# Nanobody variants against an Arthrobacter Hpt domain-containing protein

Target, an Hpt domain-containing protein from Arthrobacter (possibly one domain of it): MRSDFDDPAVVSRFAHDFCSTLEGKIDRLDVRLQGGDAMGAADAVLSVTTSSAMVGAVRLTQASLRMQRLIAADDLDDALISLALLRACAADTVTELERVYPKGSTGAAP

Starting nanobody (VHH): QVQLQESGGGLVQAGGSLRLSCAASGSIFFRHRMGWYRQAPGKQREFVAISTLGDINYAGSVKGRFTISRDNAKNTVYLQMNSLEPEDTAVYYCNVRTLAHDYWGQGTQVTVSA

A model of the two together, with the target as the first chain:
């Protein structure tokens, strides 16, 4: 039985939705880290990890897992410093996904 | 090109209030993370307040006294500062952060006299 992610149109829609919501996910992480809320930060970064993994964004997934480890160790100052790297990786990921799944695409890959 | 312009700073006596405004030009939309930072002479710039579409947070030293708000139709973010103290004296900077860019205003001086 095929999963929904075998259909190119489903993959394209999921990638588009991911790109449109990613900044908000990272902004929520930023707010929680600034406030010293380790539990809220862990929840926020898990959302990034889960969604990036589902769209196949391997580099962003790995960057978010590093962020999870910093938060789990209560190393929130280093997590805040690392947030700029996570944003940059996310920006690169969005650029790549939008190139592969252009606006108005039915899911065709290059 | 995005430009940020702060206004509303000035001299106020301890216990007073000020309202800072930051107007954004260009294509900044209400969905971006917006914030306020401040820098006192001889100190590093420090976090004051942050606003996203669904969340707000404050530095511990200003919580309960300062309120960040936004008017997305005007692309403007505000900082209401109540119960001001001399240690709040600083240049206040508006900040907008996107995935790709980090924008800062010129700053506005707030001076709180004893």
């Amino acid at each position: 039985m095929r999963s929904d992610f075998d259909d190119p149109a489903v993959v394209s829609r999921f990638a588009h939705d991911f790109c449109s919501t990613l900044e908000g996910k990272i902004d929520r992480l930023d707010v929680r880290l600034q406030g010293g809320d380790a539990m809220g930060a862990a929840d926020a970064v898990l959302s990034v990890t889960t969604s990036s993994a589902m769209v196949g964004a391997v580099r962003l997934t790995q960057a978010s897992l590093r962020m999870q480890r910093l938060i789990a160790a209560d190393d929130l100052d280093d997590a805040l410093i690392s947030l700029a790297l996570l944003r940059a990786c996310a920006a690169d990921t969005v650029t790549e996904l939008e190139r592969v799944y252009p606006k108005g695409s039915t899911g065709a890959a290059p | 090109q995005v430009q940020l312009q702060e206004s509303g700073g000035g001299l106020v006596q301890a216990g007073g209030s000020l309202r800072l405004s930051c107007a954004a030009s260009g294509s900044i939309f209400f969905r971006h993370r917006m914030g306020w930072y401040r820098q006192a002479p001889g100190k590093q710039r420090e976090f004051v307040a942050i606003s996203t579409l669904g969340d707000i947070n404050y530095a511990g030293s200003v919580k309960g006294r300062f309120t960040i708000s936004r008017d997305n139709a005007k692309n403007t973010v505000y900082l209401q500062m109540n119960s001001l103290e001399p240690e709040d004296t600083a240049v206040y900077y508006c900040n907008v952060r996107t995935l790709a860019h980090d924008y800062w205003g010129q700053g506005t001086q707030v001076t709180v006299s004893a």

The site is helical. One stretch of the target presents acidic Glu23, Asp27 and Asp30 alongside Val31, Arg32 and Gln34, and another contributes Arg87, Ala90 and Ala91. Numbering is sequential along each chain, without an antibody scheme.

All structures and outcomes here are computed, and none is measured. Each variant is made from the incumbent, the best design so far. Mutations always belong to the binder.

## 1. R33Q/T98I

Binder Arg33 (CDR1) packs against target Asp27 and Asp30 and salt-bridges Asp30, close to the like-charged Arg87. Binder Thr98 (CDR3) grazes target Glu23 and Arg87.

Introducing R33Q/T98I is predicted to lower binding sharply. No reliable pose emerges, and the starting design stays. Neutral glutamine cannot form the salt bridge, a plausible cause, though T98I may contribute.

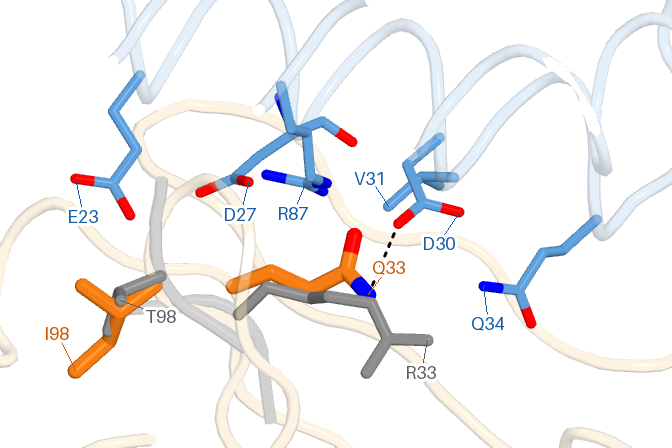
R33Q/T98I near target Glu23, Asp27, Asp30 and Arg87, with old side chains gray, new ones orange and target residues blue. The close-ups each come from a single predicted structure, whose polar contacts are dashed; the discussion ignores those that don't recur across predictions.

## 2. D55S/L99F

Binder Asp55 (CDR2) lies against target Val31 and salt-bridges Arg32. Binder Leu99 (CDR3) rests on target Glu23, Ala90 and Ala91.

Against the incumbent, D55S/L99F is predicted to be far worse, with no dependable placement. Serine gives up the charge, and phenylalanine may be too bulky. Either could be responsible.

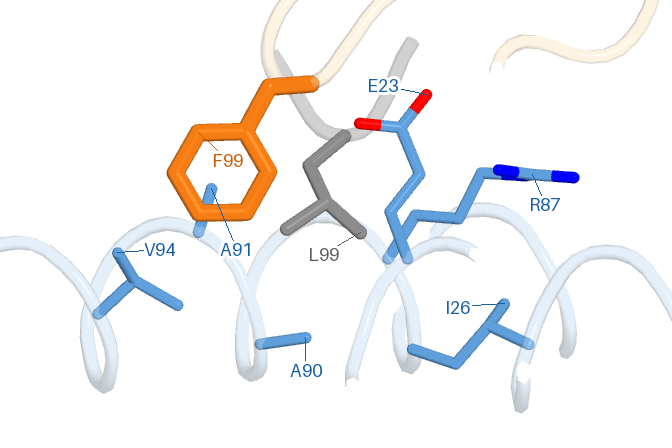
L99F overlaid on the earlier pose, near target Glu23, Ala90 and Ala91.

## 3. R33N/I50L

Binder Arg33 pairs with target Asp30, while binder Ile50 (CDR2) contacts Asp30 and Val31.

Computationally, this variant binds much less favorably than the incumbent, and its pose is uncertain. Charge loss at 33 is again a suspect, although leucine's different branching could also spoil the fit.

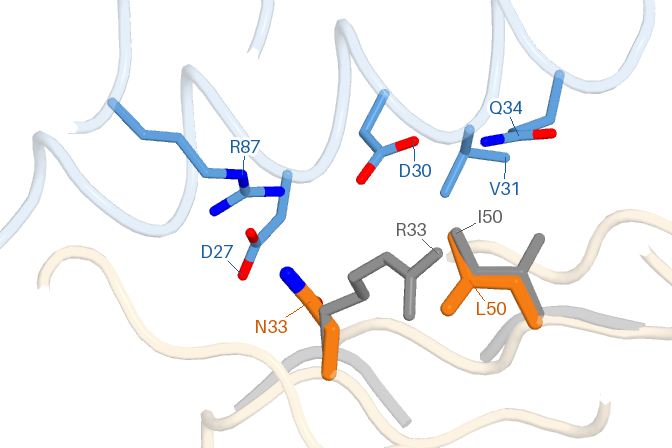
R33N/I50L overlaid on the earlier pose, near target Asp27, Asp30 and Val31.

## 4. I50W/T98Y

Binder Ile50 sits against target Asp30 and Val31, and binder Thr98 is at the edge of the interface.

Introducing I50W/T98Y is expected to weaken binding greatly. The complex is not confidently modelled. Either large aromatic ring may crowd its surroundings.

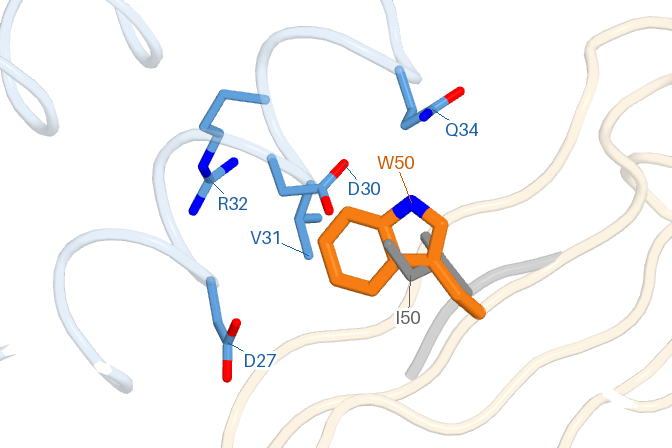
I50W overlaid on the earlier pose, near target Asp30, Val31 and Gln34.

## 5. L99N

Binder Leu99 covers target Ala90, Ala91 and part of Glu23.

L99N versus the incumbent: predicted far worse, without a trustworthy pose. This single mutation isolates position 99. Asparagine is near leucine in size but polar, and the alanine methyl groups offer it no hydrogen bonds, so the patch probably needs a hydrophobic partner.

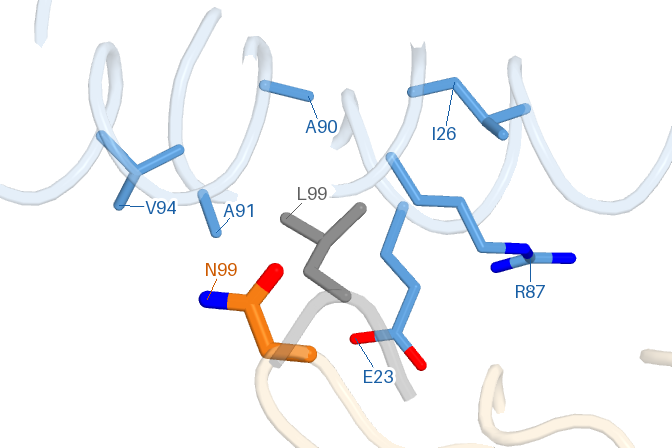
L99N overlaid on the earlier pose, near target Glu23, Ala90 and Ala91.

## 6. R97L

Binder Arg97 (CDR3) salt-bridges target Asp30 and lies along Arg87.

In the model, the binder carrying R97L compares very poorly with the incumbent and has no settled orientation. Leucine is shorter and uncharged, which suggests that reach, positive charge or both matter here.

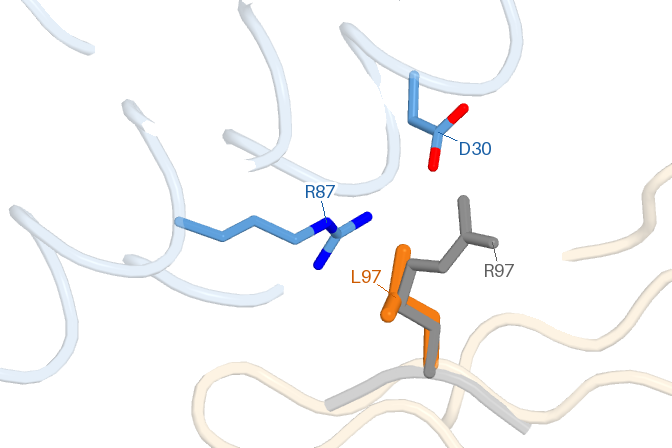
R97L near target Asp30 and Arg87.

## 7. R97Y/T98Y

Binder Arg97 spans target Asp30 and Arg87, while neighboring Thr98 makes only glancing contact.

Introducing R97Y/T98Y is predicted to cut binding steeply, and the placement is unreliable. Tyrosine has more reach than leucine but likewise lacks charge. That fits a preference for a basic residue, though T98Y confounds the comparison.

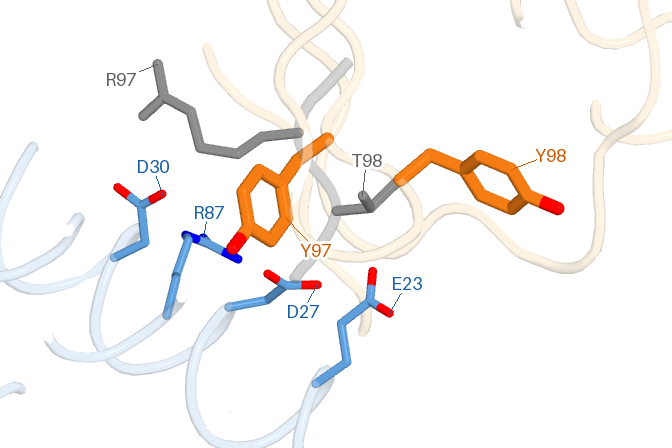
R97Y/T98Y overlaid on the earlier pose, near target Glu23, Asp30 and Arg87.

## 8. D55E

Binder Asp55 touches target Val31 and pairs with Arg32.

Against the incumbent, D55E is predicted to be better, and it becomes the new incumbent. Glu55 keeps both interactions and also packs against target Arg32. Nearby, binder Ile50 gains contact with target Gln34, Thr52 with Val31, and Asn57 with Gly35. The extra methylene probably preserves the ion pair while letting CDR2 settle closer.

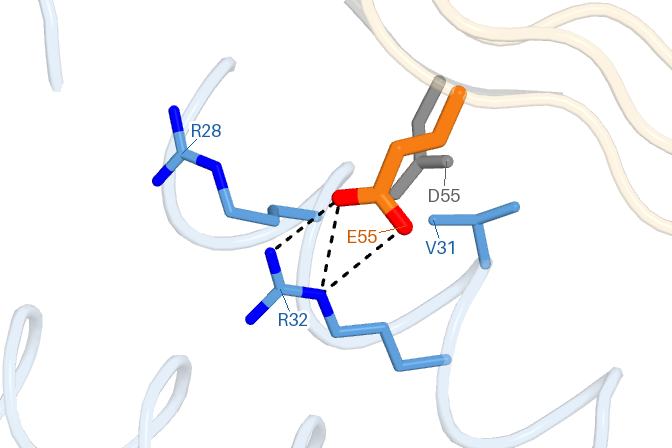
D55E near target Arg28, Val31 and Arg32.

## 9. I50Y/T52S

Binder Ile50 now contacts target Asp30, Val31 and Gln34. Binder Thr52 (CDR2) meets target Asp27 and Val31.

Computationally, this variant binds far less well than the incumbent, with no convincing pose. Tyrosine adds bulk and serine removes a methyl group, so either may disturb the packing around target Val31.

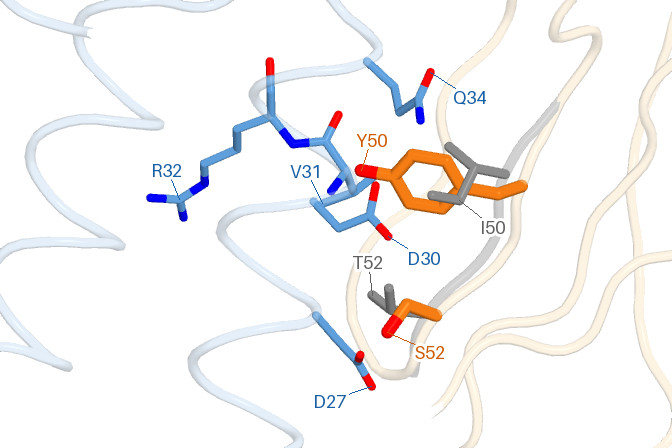
I50Y/T52S overlaid on the earlier pose, near target Asp27, Asp30 and Val31.

## 10. T98I/L99I

Binder Thr98 skims target Glu23 and Arg87. Binder Leu99 lies on target Glu23, Ala90, Ala91 and now Val94.

Introducing T98I/L99I is expected to reduce binding heavily. The pose is unresolved. Isoleucine is as hydrophobic as leucine but branches nearer the backbone, so shape may matter at 99, unless T98I is the cause.

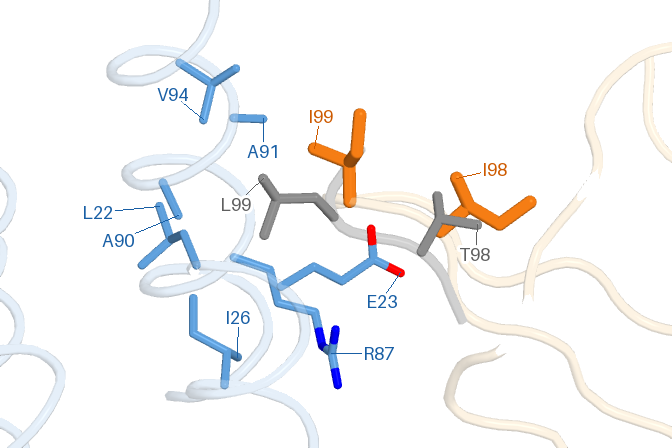
T98I/L99I overlaid on the earlier pose, near target Glu23, Ala90, Ala91 and Val94.

## 11. M34V/N57G

Binder Met34 (CDR1) has no consistent target contact. Binder Asn57 (CDR2) hydrogen-bonds to the backbone of target Val31 and touches Gly35.

M34V/N57G versus the incumbent: predicted better, so both mutations are carried forward. Binder Val34 also lacks steady contact, and Gly57 only brushes target Val31. Binder Glu55 loses its packing against target Arg32, and binder Arg97 loses its salt bridge to Asp30. These contacts do not explain the gain, and neither mutation can be credited alone.

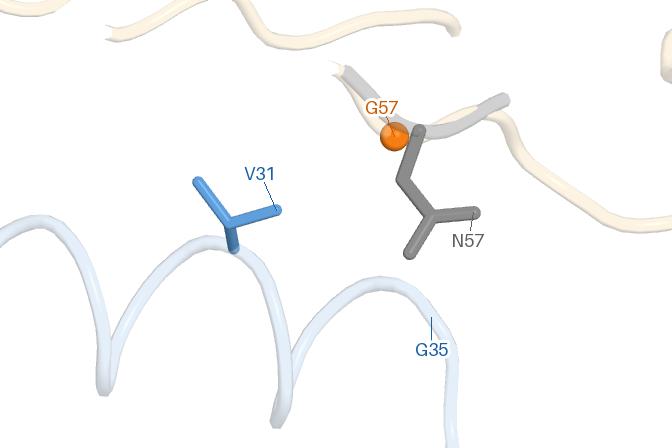
N57G near target Val31 and Gly35.

## 12. I56V/G57S

Binder Ile56 and Gly57, both in CDR2, lightly touch target Val31.

In the model, this variant binds comparably to the incumbent, which stays. Binder Val56 still grazes target Val31, and Ser57 skims Val31, Gln34 and Gly35. Such peripheral positions appear to tolerate modest changes.

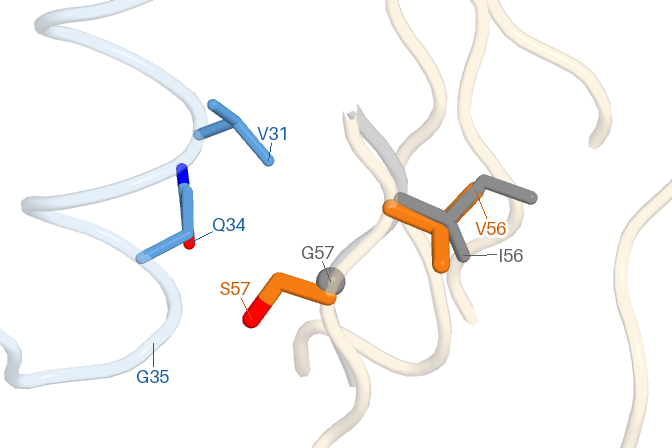
I56V/G57S near target Val31, Gln34 and Gly35.

## 13. H32R/T98Y

Binder His32 (CDR1) hydrogen-bonds to target Glu23, which binder Thr98 just reaches.

Introducing H32R/T98Y is predicted to lower binding severely, leaving no credible pose. Arginine complements glutamate in charge but may be too long to reproduce histidine's geometry. T98Y, also present in two earlier poor variants, is equally suspect.

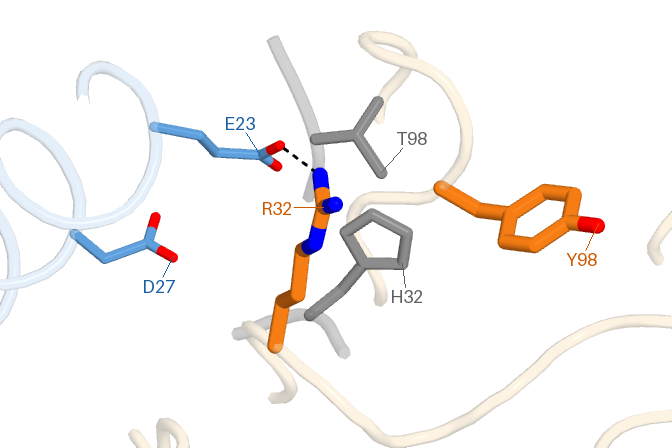
H32R/T98Y near target Glu23 and Asp27.

## 14. I50N/Y58T

Binder Ile50 packs against target Asp30 and Val31. Binder Tyr58 (CDR2) brushes target Gly35.

Against the incumbent, I50N/Y58T is predicted to be far worse. Binder Asn50 hydrogen-bonds to target Asp30 and still meets Val31, while Thr58 grazes Gly35. Binder Glu55 trades packing on target Val31 for Arg28, and binder Arg97 regains its salt bridge to Asp30. The added polar contacts may not repay poorer hydrophobic cover of Val31, though Y58T could also matter.

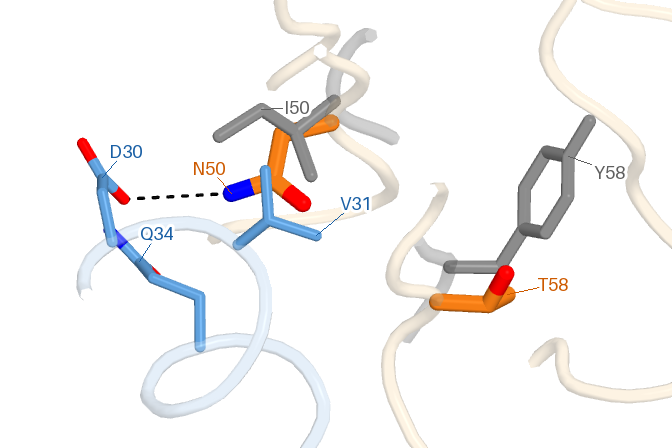
I50N/Y58T near target Asp30, Val31 and Gln34.

## 15. E55P/G57E

Binder Glu55 rests on target Val31 and salt-bridges Arg32. Binder Gly57 makes slight contact with Val31.

Computationally, this variant binds much more weakly than the incumbent and cannot be placed with confidence. Proline removes the charge and restricts the backbone, and an acid at 57 apparently does not compensate.

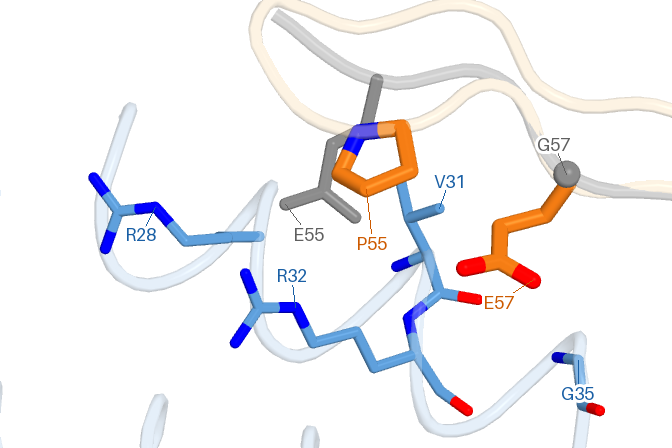
E55P/G57E overlaid on the earlier pose, near target Val31, Arg32 and Gly35.

## 16. R97K/A100S

Binder Arg97 now lies against target Arg87 with their positive charges close together. Binder Ala100 (CDR3) has no lasting target contact.

Introducing R97K/A100S is predicted to raise binding, and this variant becomes the incumbent. Binder Lys97 keeps the packing on target Arg87 without the close approach of like charges, and Ser100 just touches Ala91. Lysine may ease repulsion while retaining, unlike leucine or tyrosine, a positive charge near the acidic patch. The share due to A100S is unknown.

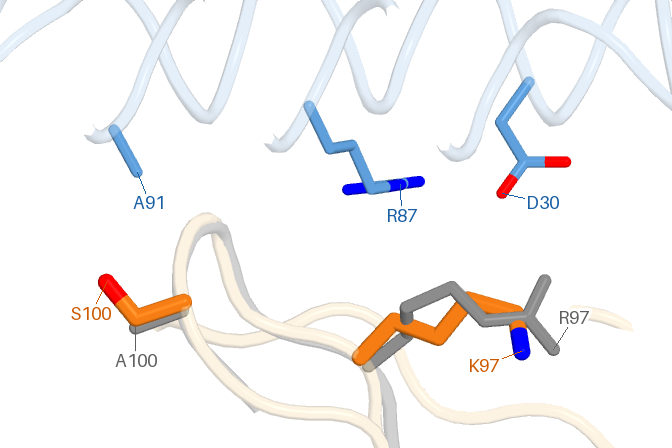
R97K/A100S near target Asp30, Arg87 and Ala91.

## 17. G57D/L99I

Binder Gly57 sits at the margin of target Val31, and binder Leu99 contacts Glu23, Ala90 and Ala91.

G57D/L99I versus the incumbent: predicted far worse, with an uncertain pose. Isoleucine at 99 and an acid at 57 have each appeared in a poor variant before, so the blame cannot be divided.

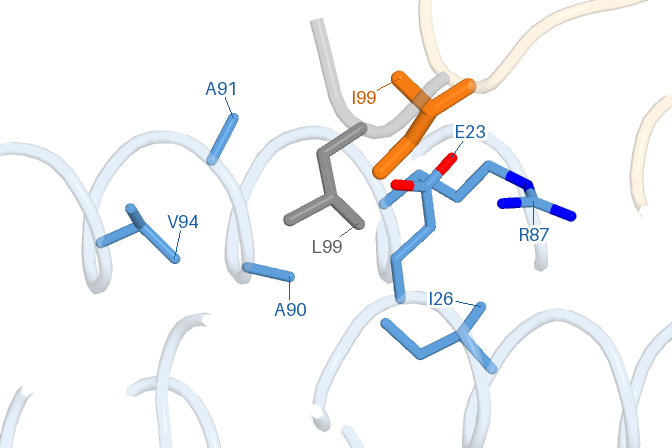
L99I near target Glu23, Ala90 and Ala91.

## 18. I50L/L99H

Binder Ile50 lies on target Asp30 and Val31, and binder Leu99 on Glu23 and the two alanines.

In the model, this variant falls far behind the incumbent in binding and finds no reliable orientation. Polar histidine probably suits the alanines poorly, and I50L may add a shape mismatch.

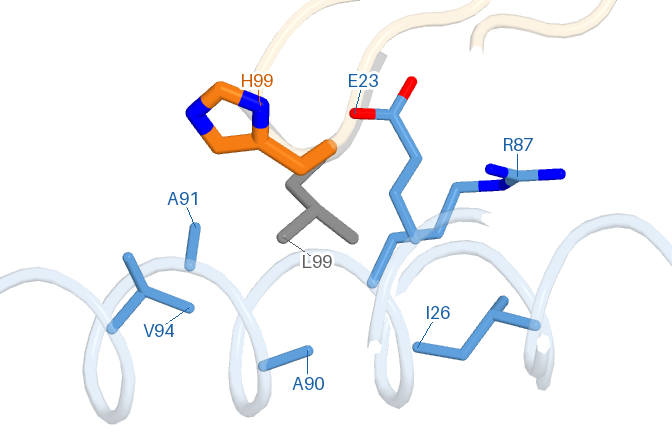
L99H overlaid on the earlier pose, near target Glu23, Ala90 and Ala91.

## 19. R33K/L99V

Binder Arg33 contacts target Asp27 and salt-bridges Asp30, still close to Arg87. Binder Leu99 covers target Glu23, Ala90 and Ala91.

Introducing R33K/L99V is expected to weaken binding greatly, and no dependable pose results. Lysine keeps the charge but lacks arginine's flat hydrogen-bonding group, while valine may be too short. The two effects are not separated.

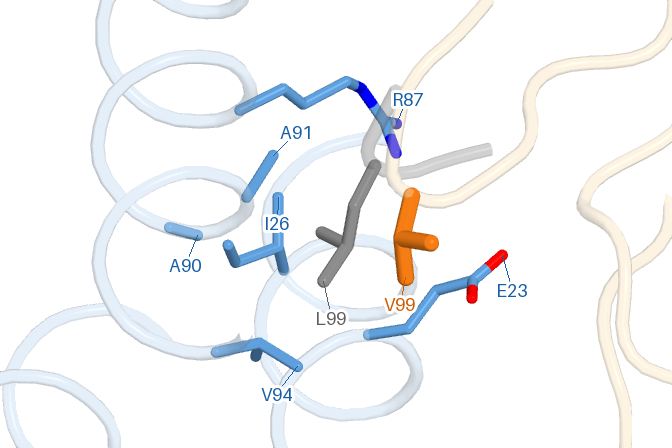
L99V overlaid on the earlier pose, near target Glu23, Ala90 and Ala91.

## The final design

The best design carries M34V/D55E/N57G/R97K/A100S: QVQLQESGGGLVQAGGSLRLSCAASGSIFFRHRVGWYRQAPGKQREFVAISTLGEIGYAGSVKGRFTISRDNAKNTVYLQMNSLEPEDTAVYYCNVKTLSHDYWGQGTQVTVSA

It is predicted to bind far better than the start, with a confidently modelled interface.

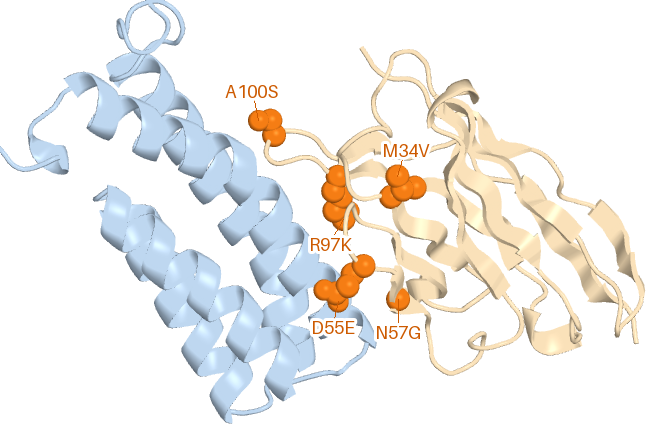
The final complex, with the target pale blue, the binder pale orange and side chains that differ from the start as orange spheres.

## What this target wants

The predictions favor complementary polar and charged partners along the helix. Binder His32 hydrogen-bonds to target Glu23, binder Arg33 pairs with Asp30, and binder Glu55 pairs with Arg32, where it outperforms aspartate. Position 97 appears to want a long basic side chain, with lysine favored beside target Arg87, although it was tested only together with A100S.

They also favor closely fitted packing. Binder Leu99 suits target Ala90 and Ala91, and binder Ile50 and Thr52 cover Val31. In the framework, binder Phe47 packs against target Gln34 and Tyr37 hydrogen-bonds to it. Binder positions 56 and 57 allow modest changes, with glycine or serine acceptable at 57.

The clearest things to avoid, each tested alone, are polar asparagine at 99 and uncharged leucine at 97. Paired mutations also argue, less firmly, against any other replacement tried at 33, 50 or 99, loss of the acid at 55, an acid at 57 and added bulk at 98. In these predictions, even conservative swaps at the center of the interface are risky.